The surface to be covered on UPF0235 protein ID47_09100, a protein from Alphaproteobacteria, is built mostly from strands, with short stretches of loop beside them. It mixes greasy side chains with polar and charged ones, so a binder has to satisfy both kinds of chemistry. The binder is a nanobody, a single antibody domain that reaches its target mainly through three variable loops, the CDRs.

The target sequence: MFYTVRDNEIFLSIRLTPKAAKNSILGVYEDARGAQMLKISVTAPAEDNKANTALVVFLAKKLKIAKSQLSIIQGATHRNKCIQIKGINPTALQSLYKGPA

The starting nanobody: QVQLVESGGGLVQAGDSLRLACAASGISLSRYNIGWFRQAPGKEREYIARIDASGSKQYYADSVKGRYTISRDNAKNTAYLQMNSLKPEDTANYYCAALDHNILSVFDGFYAYWGQGTQVTVSS

Predicted structure:
Amino acid sequence: MFYTVRDNEIFLSIRLTPKAAKNSILGVYEDARGAQMLKISVTAPAEDNKANTALVVFLAKKLKIAKSQLSIIQGATHRNKCIQIKGINPTALQSLYKGPA
Amino acid sequence: QVQLVESGGGLVQAGDSLRLACAASGISLSRYNIGWFRQAPGKEREYIARIDASGSKQYYADSVKGRYTISRDNAKNTAYLQMNSLKPEDTANYYCAALDHNILSVFDGFYAYWGQGTQVTVSS
């Protein structure tokens, strides 16, 4: 899985692609380090944290939560990121990933 | 009550080898992927290796690839890190950590259980 649940927190592994044609969830893949990543594209460019801001806005909207509940805790300057989410039911993640039940 | 305990650290010379062990109690390691991380003084903790719960797949960070070998013995509830051709820059506190077998991650926040670390010091 590209996420884990700990107490009232969720951690997500994200591969971000900036400068794309649209904001979208592109699916799950496994990278060369053996990490499962959720690929997400945003139209915003990488510079000045614009892509990171767009990612947080996109995820907050998808999950129906406030942006303040999301933090990029690792990989802020890298395409591969860890996002921490507070105060959310893990069932809300179904909107991001359609794996088997 | 879950414990991971690293052992096998110490002071060695450049070019030497060491084998670290990570012994678990309170959980069955057969349900966990095991990762090794290290932290040098004043630096952030760095992912260095992971082995799948079955032992069938191993992954390494570029900084240690070819020099380190991760293994496990689920019957002994223990994971190992064989470190060869050690360099002074390998000096760090080494941690093992347990990751649910359904999760594939290099990020610290994903690992449910952590050892307290074992120090490896490599002198020139």

Binder numbering simply runs along the chain shown. On the target, M1, F2, Y3, F11, L12, A35 and C82 offer mostly nonpolar surface. R6, R33 and K81 bring positive charge, E30 brings negative charge, and T4, S13, Q36, Q74 and N80 are polar but uncharged. Every pose and every gain or loss described here is computed by a model that judges predicted interfaces; nothing has been measured in a laboratory.

The starting nanobody is the first parent, and the model finds no placement for it that can be trusted. Its contacts are therefore unknown, and early guesses must rest on side-chain character alone.

Begin in CDR3, the long third loop, at binder residue L104. The substitution is L104F, which trades a branched aliphatic side chain for a larger, flat aromatic one. L104 has no reliable contacts in the parent. Would the extra surface help? The variant ranks lower than the parent, which stays in place. F104 has no dependable contacts either, so the structures don't explain the loss.

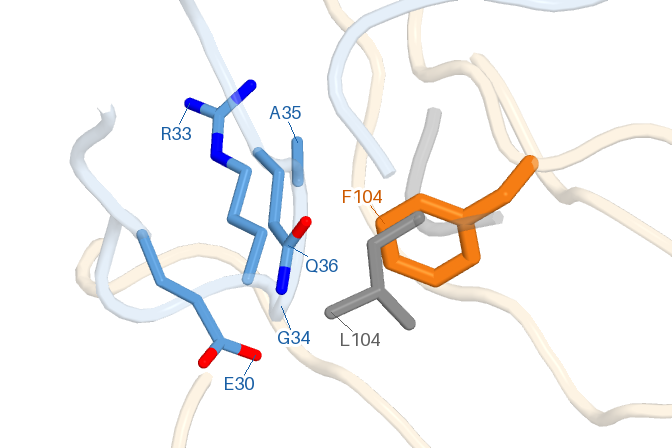
Close-up of L104F, with the old side chain in gray, the new one in orange and target residues E30, R33, G34, A35 and Q36 in blue. The close-ups each come from a single predicted structure, whose polar contacts are dashed; only those that persist from model to model count as bonds in the text.

One position earlier in CDR3 is I103, also without a trusted contact. The substitution I103F again brings in an aromatic ring. Does a different neighbor in the loop welcome it? Computed binding goes down, and the parent is kept. F103 gains no reliable placement; its greater bulk may be a poor fit, but that is only an inference.

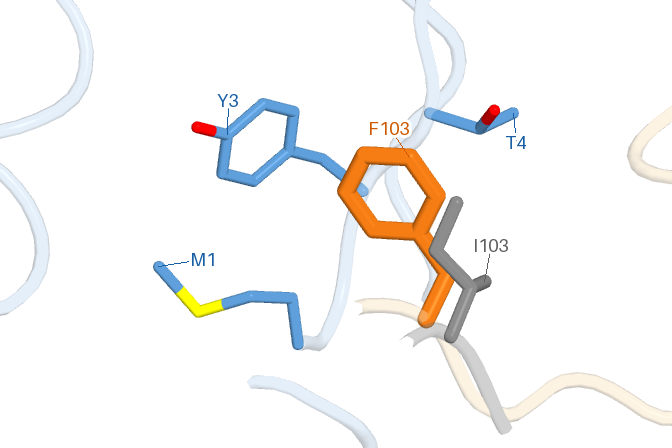
Close-up of I103F, with target residues M1, Y3 and T4.

Now move to CDR2, the second loop, where binder residue Y59 carries a large aromatic ring with a hydroxyl group. Y59D replaces it with a short, negatively charged side chain. The parent's pose can't say what Y59 touches. What would you expect from losing the ring and adding a charge? The model predicts the change to be damaging, so Y59 remains. No trustworthy contact appears for D59, and the cause stays open.

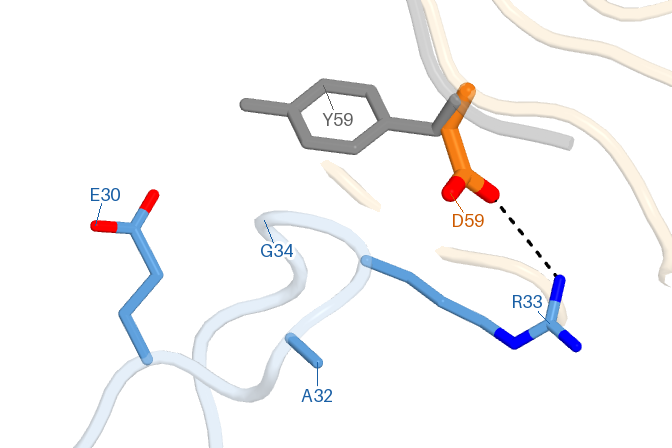
Close-up of Y59D, with target residues E30, A32, R33 and G34.

Back in CDR3, V106 is a compact, greasy residue whose contacts are equally uncertain. V106Q makes it longer and polar. Could an amide do better here, given the polar groups on the target? The variant ranks below the parent and is set aside. Q106 has no reliable partner on the target; perhaps the position prefers a nonpolar side chain, though the pose can't confirm it.

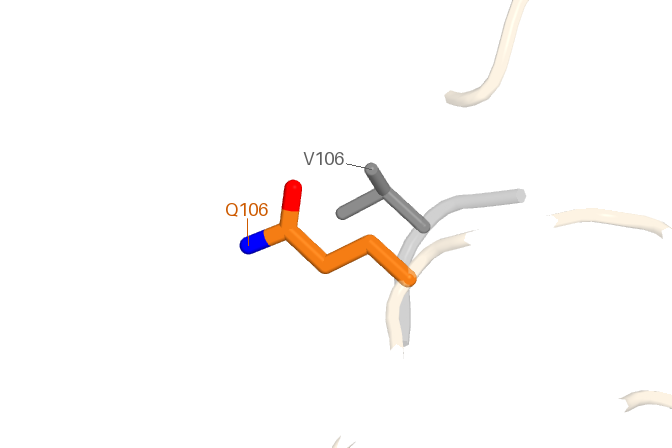
Close-up of V106Q, with the old binder laid onto the new pose and no target residue close enough to be drawn.

Farther along CDR3 is F110, a bulky aromatic residue with no trusted contact so far. F110E swaps it for a flexible side chain with a negative charge. The target surface has positive charges as well as greasy patches, so which matters more? Predicted affinity is lower with glutamate, and the parent keeps F110. Losing a large nonpolar side chain is a plausible reason, but E110 has no dependable pose to test it against.

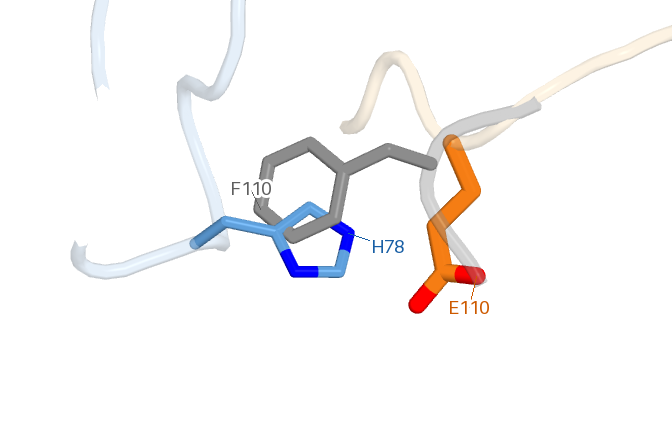
Close-up of F110E, with the old binder laid onto the new pose and target residue H78.

The next substitution, D108E, is subtler. Both side chains are acidic, and glutamate is just one carbon longer. D108, also in CDR3, has no settled contact in the parent. Does so small a change matter? It does in the computation: the variant ranks lower, and D108 stays. As the charge is unchanged, the added length is the likelier culprit, though no reliable contact shows how.

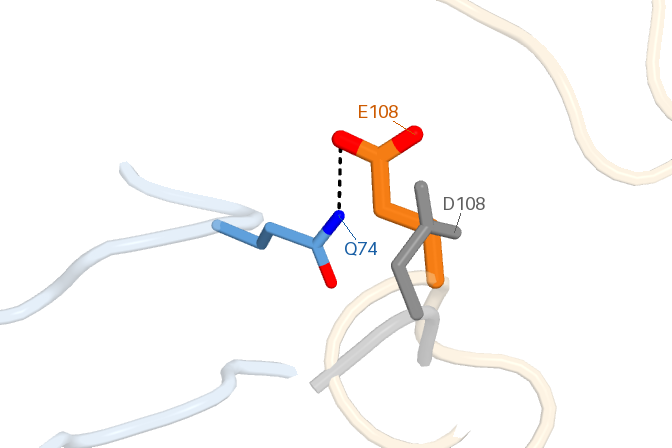
Close-up of D108E, with target residue Q74.

Return to I103, this time with the substitution I103V. Valine keeps the branched, greasy character of isoleucine but is one carbon smaller. The parent still offers no trusted contacts for I103. Is that trim harmless, helpful or harmful? The modelled interface improves by a large margin, and the variant becomes the new parent. The complex now has a pose the model trusts, in which V103 packs against target T4. A smaller side chain may fit better here, but one contact hardly accounts for so large a gain.

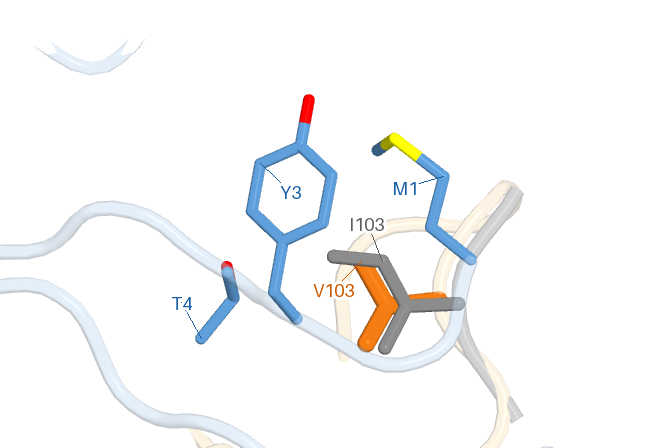
Close-up of I103V, with target residues M1, Y3 and T4.

With a trusted pose, old contacts can guide the guess. In the new parent, L104 forms backbone-to-backbone hydrogen bonds with target M1 and Q36, while its side chain lies against A35 and Q36. L104H puts a polar aromatic ring there. What happens to this mixture of contacts? Computed binding is essentially unchanged, so the parent stays. H104 keeps the backbone bond to Q36 and the packing on it, but loses the bond to M1 and the contact with A35. Elsewhere, binder R50 gains a hydrogen bond to the backbone of target R33 as binder Y47 loses one. These exchanges may roughly cancel.

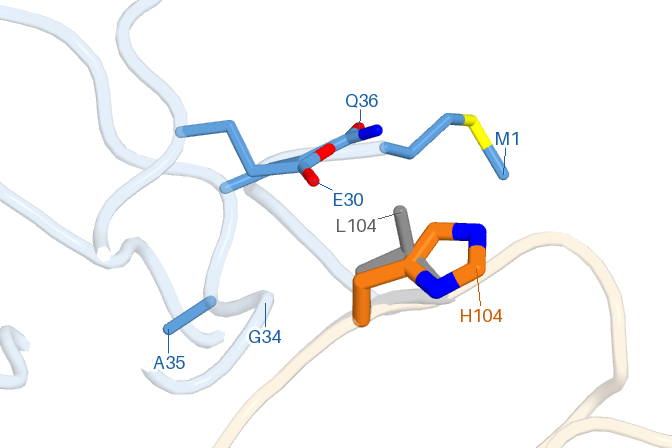
Close-up of L104H, with target residues M1, E30, G34, A35 and Q36.

F110 now has a clear role too. Its ring packs against a broad group of target residues: F2, Y3, T4, F11, L12, S13 and C82. F110V retains the nonpolar character but removes much of the size. Is greasiness enough? The variant ranks far lower, and F110 stays. V110 has no reliable pose, so its contacts are lost from view. The likely reason is that valine is too small to cover that patch.

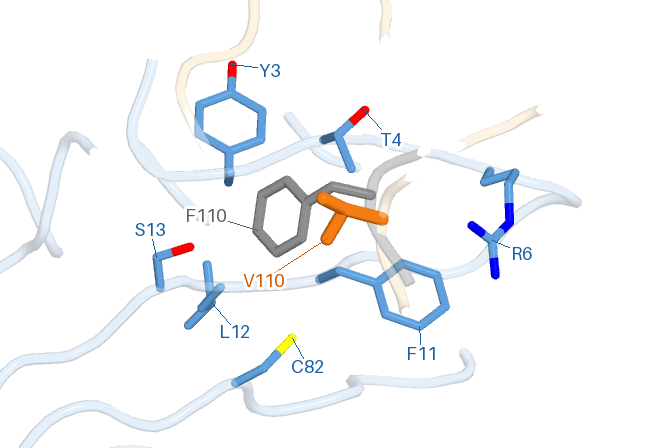
Close-up of F110V, with target residues Y3, T4, R6, F11, L12, S13 and C82.

In CDR2, the parent's Y59 hydrogen-bonds to target E30 and packs on R33 and G34. Y59L substitutes a nonpolar side chain with neither ring nor hydroxyl. Can leucine stand in? The change is predicted to be severely damaging, and the parent is retained. L59 has no trustworthy contacts. The missing ring, the missing hydroxyl or both could be responsible; this variant alone can't separate them.

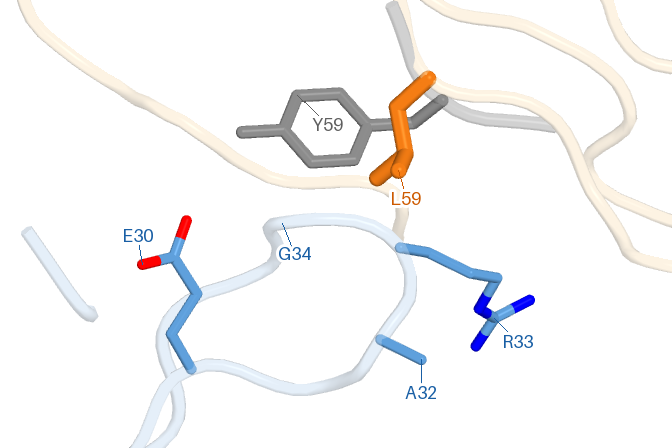
Close-up of Y59L, with target residues E30, A32, R33 and G34.

Consider F110 once more, still spread over that same group of seven target residues. F110M exchanges the rigid ring for a long, flexible, nonpolar chain. Does the patch need aromaticity, or just reach? Computed binding goes up, and F110M joins I103V in the new parent. M110 packs on target Y3, T4, F11 and C82, and its backbone hydrogen-bonds to R6. Nearby, binder N102 now packs on M1, V103 also reaches Y3, and D108 hydrogen-bonds to Q74. In exchange, R50 no longer packs on G34, nor L104 on A35. Methionine's flexibility may help it settle among these residues.

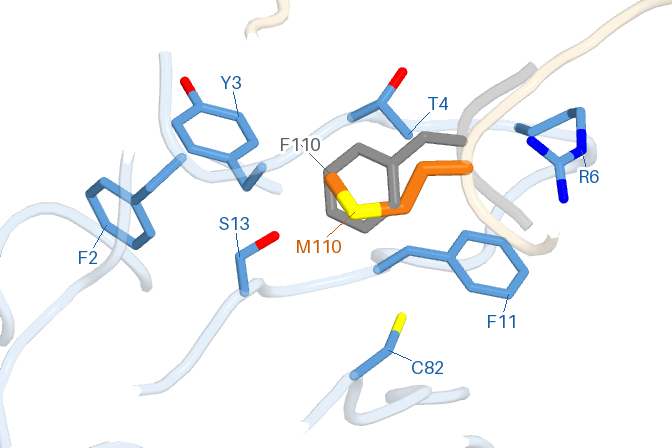
Close-up of F110M, with target residues F2, Y3, T4, R6, F11, S13 and C82.

In this parent, Y59 packs on target R33 and G34, without the bond to E30 seen before. Y59W offers a larger aromatic ring system in its place. Would more aromatic surface pay off? The variant is predicted to be tolerated, with no real change in rank, and the parent stays. W59 packs on the same two residues, which fits the idea that a broad aromatic side chain is what they accept.

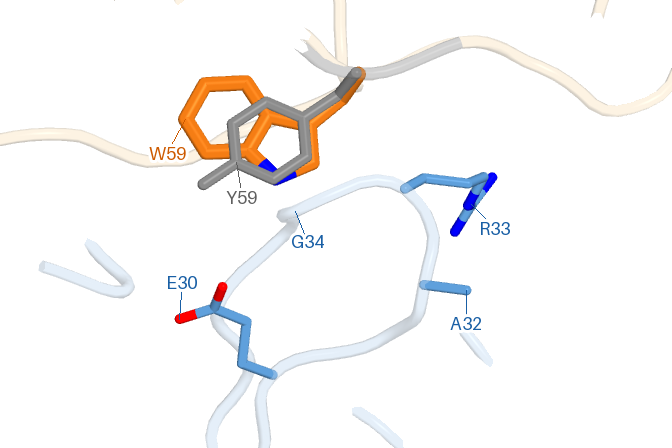
Close-up of Y59W, with target residues E30, A32, R33 and G34.

Near the end of CDR3, Y111 makes only slight contact with target R6. Y111D removes the ring and places a negative charge near that positive one. Is the charge pairing worth the exchange? The modelled interface deteriorates sharply, and Y111 is kept. D111 has no dependable pose. Opposite charges alone evidently don't rescue the variant, and the slight contact in the parent doesn't explain so heavy a loss.

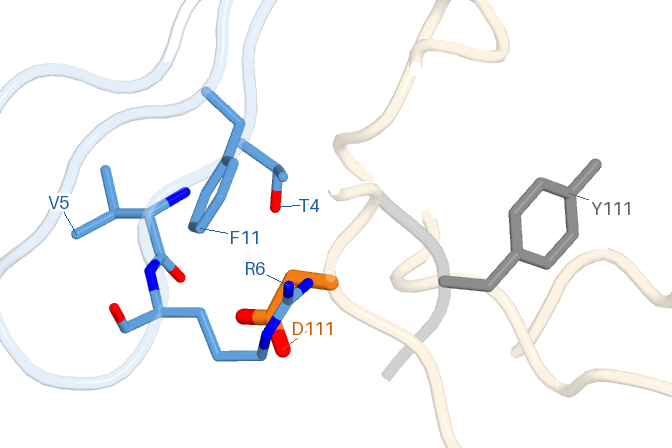
Close-up of Y111D, with the variant laid onto the earlier design's pose and target residues T4, V5, R6 and F11.

S105, in the middle of CDR3, just grazes target S13 and A35. S105R replaces one of the smaller side chains with a long, positively charged one. Is there room for something that might reach farther? Predicted affinity is much lower, and the parent keeps S105. R105 has no trusted placement. Its bulk, its charge or both may be hard to accommodate beside such small target residues.

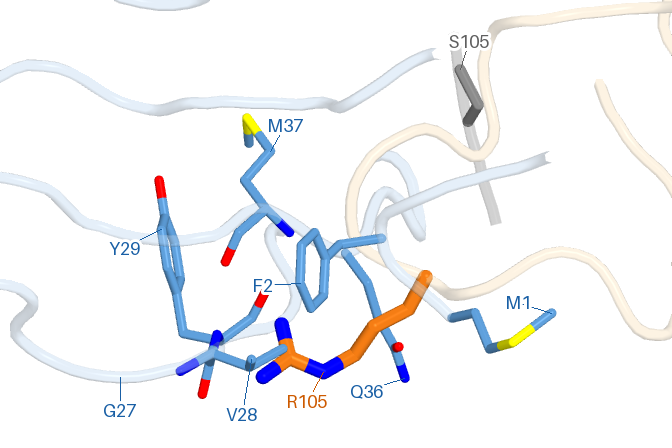
Close-up of S105R, with the variant laid onto the earlier design's pose and target residues M1, F2, G27, V28, Y29, Q36 and M37.

A112, just past Y111, also has a faint contact with target R6. A112D adds a negative charge to a position that had only a methyl group. Does R6 reward it? The variant ranks far below the parent, so A112 stays. D112 lightly touches both T4 and R6, one residue more than before. The contacts therefore give no reason for the loss.

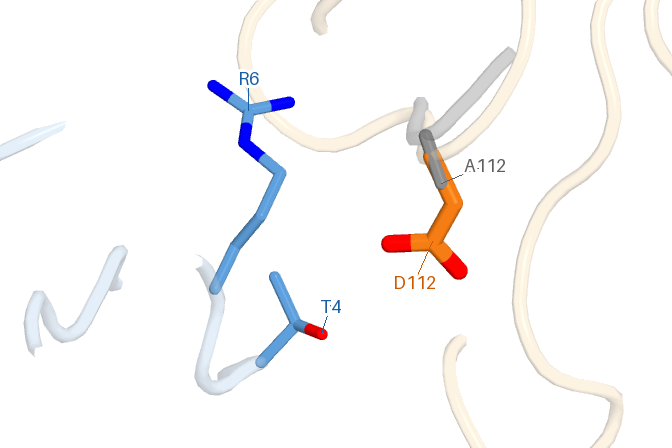
Close-up of A112D, with target residues T4 and R6.

F107 is another aromatic residue in CDR3, and in the parent it packs on target S13, Q74, N80, K81 and C82. F107V keeps a nonpolar side chain but makes it much smaller. Can valine hold this mostly polar group? Computed binding drops steeply, and F107 remains. V107 has no reliable contacts, and the likely cause is the loss of the broad ring that spans those residues.

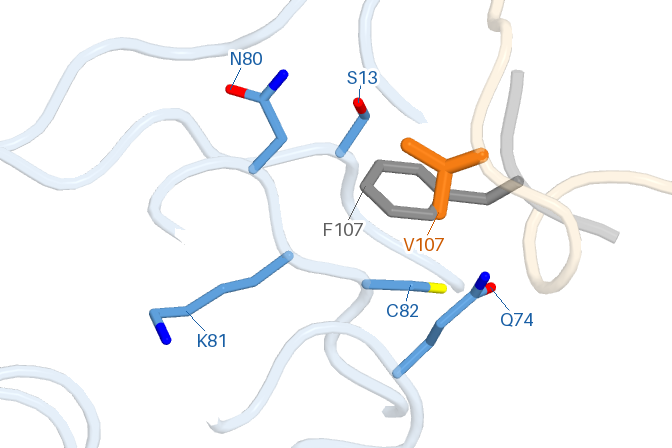
Close-up of F107V, with target residues S13, Q74, N80, K81 and C82.

L104 still makes its backbone-to-backbone hydrogen bonds with target M1 and Q36, and its side chain now packs on Q36 alone. L104G strips that side chain away. Is the packing essential, or can the backbone do the work? The variant ranks higher and becomes the parent, now carrying I103V, F110M and L104G. G104 keeps both backbone bonds. Binder R50 regains its packing on G34, while D108 loses a backbone bond to Q74. The side chain seems dispensable here, perhaps even a slight hindrance.

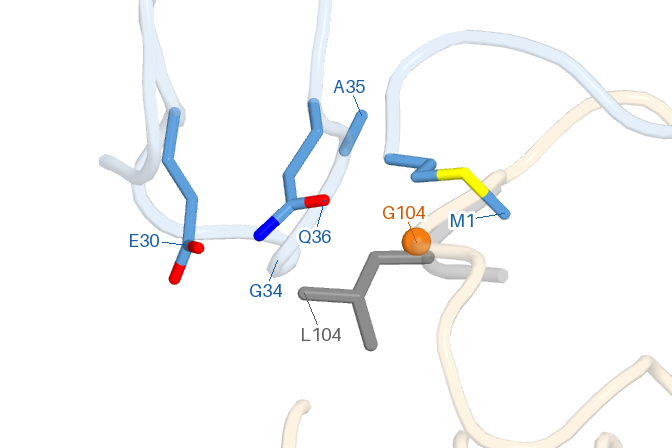
Close-up of L104G, with target residues M1, E30, G34, A35 and Q36.

Y59W can now be asked of this parent, in which Y59 once more hydrogen-bonds to target E30 as well as packing on R33 and G34. Does having that bond at stake change the answer? Computed binding stays level, and the parent keeps Y59. W59 packs on R33 and G34 but lacks the bond to E30, and R50 gives up its packing on G34. The retained aromatic packing may be enough to offset both losses.

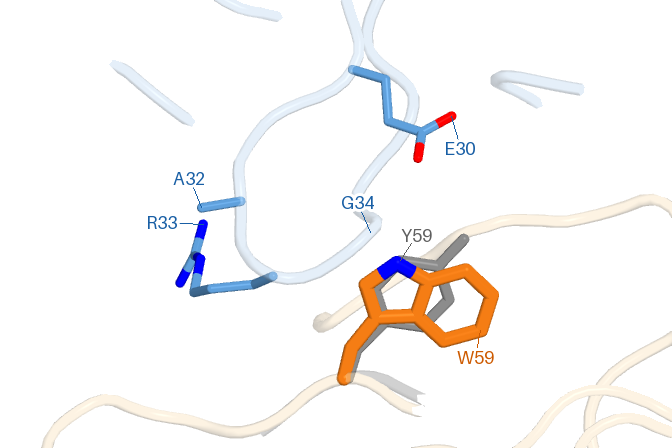
Close-up of Y59W, with target residues E30, A32, R33 and G34.

The best design overall is therefore the parent with I103V, F110M and L104G, which ranks far above the starting nanobody in the computation: QVQLVESGGGLVQAGDSLRLACAASGISLSRYNIGWFRQAPGKEREYIARIDASGSKQYYADSVKGRYTISRDNAKNTAYLQMNSLKPEDTANYYCAALDHNVGSVFDGMYAYWGQGTQVTVSS

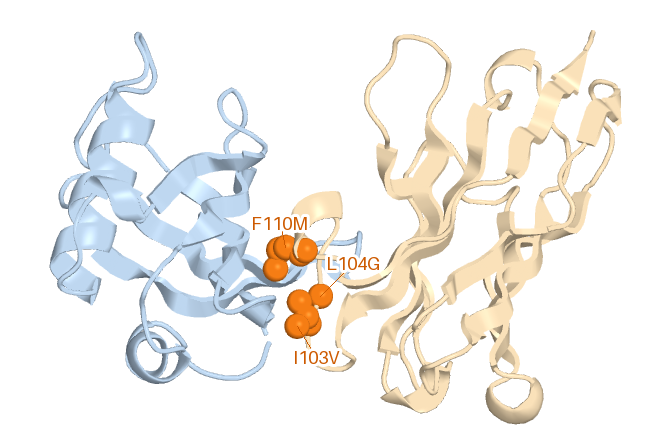
The whole final complex, with the target in pale blue, the binder in pale orange and the side chains that differ from the start as orange spheres.

What does this target want from a binder? The predictions favor a CDR3 that carries most of the interface, with CDR2 supporting one edge.

Position 110 calls for a long or broad nonpolar side chain to pack on target Y3, T4, F11 and C82: methionine ranks above phenylalanine, while valine and glutamate fall below it. Position 107 favors phenylalanine over valine, across S13, Q74, N80, K81 and C82. Position 103 favors a small, branched, greasy residue, with valine above isoleucine and phenylalanine below both. At 104 the backbone bonds to M1 and Q36 matter more than the side chain: glycine does best, histidine merely matches leucine, and phenylalanine does worse.

Position 59 wants an aromatic residue against R33 and G34. Tyrosine and tryptophan rank alike, so the bond to E30 looks optional, whereas leucine and aspartate are disfavored. Valine at 106, which packs on R33 and A35 in the final pose, is preferred to glutamine. Aspartate at 108, bonded to Q74, is preferred to glutamate.

The predictions also advise against a long, charged arginine at 105, and against aspartate at 111 or 112, even with target R6 close by. Some caution is due: the phenylalanine variants at 103 and 104, and the variants Y59D, V106Q, F110E and D108E, were all judged before any trusted pose existed, so their rankings say more than their structures do.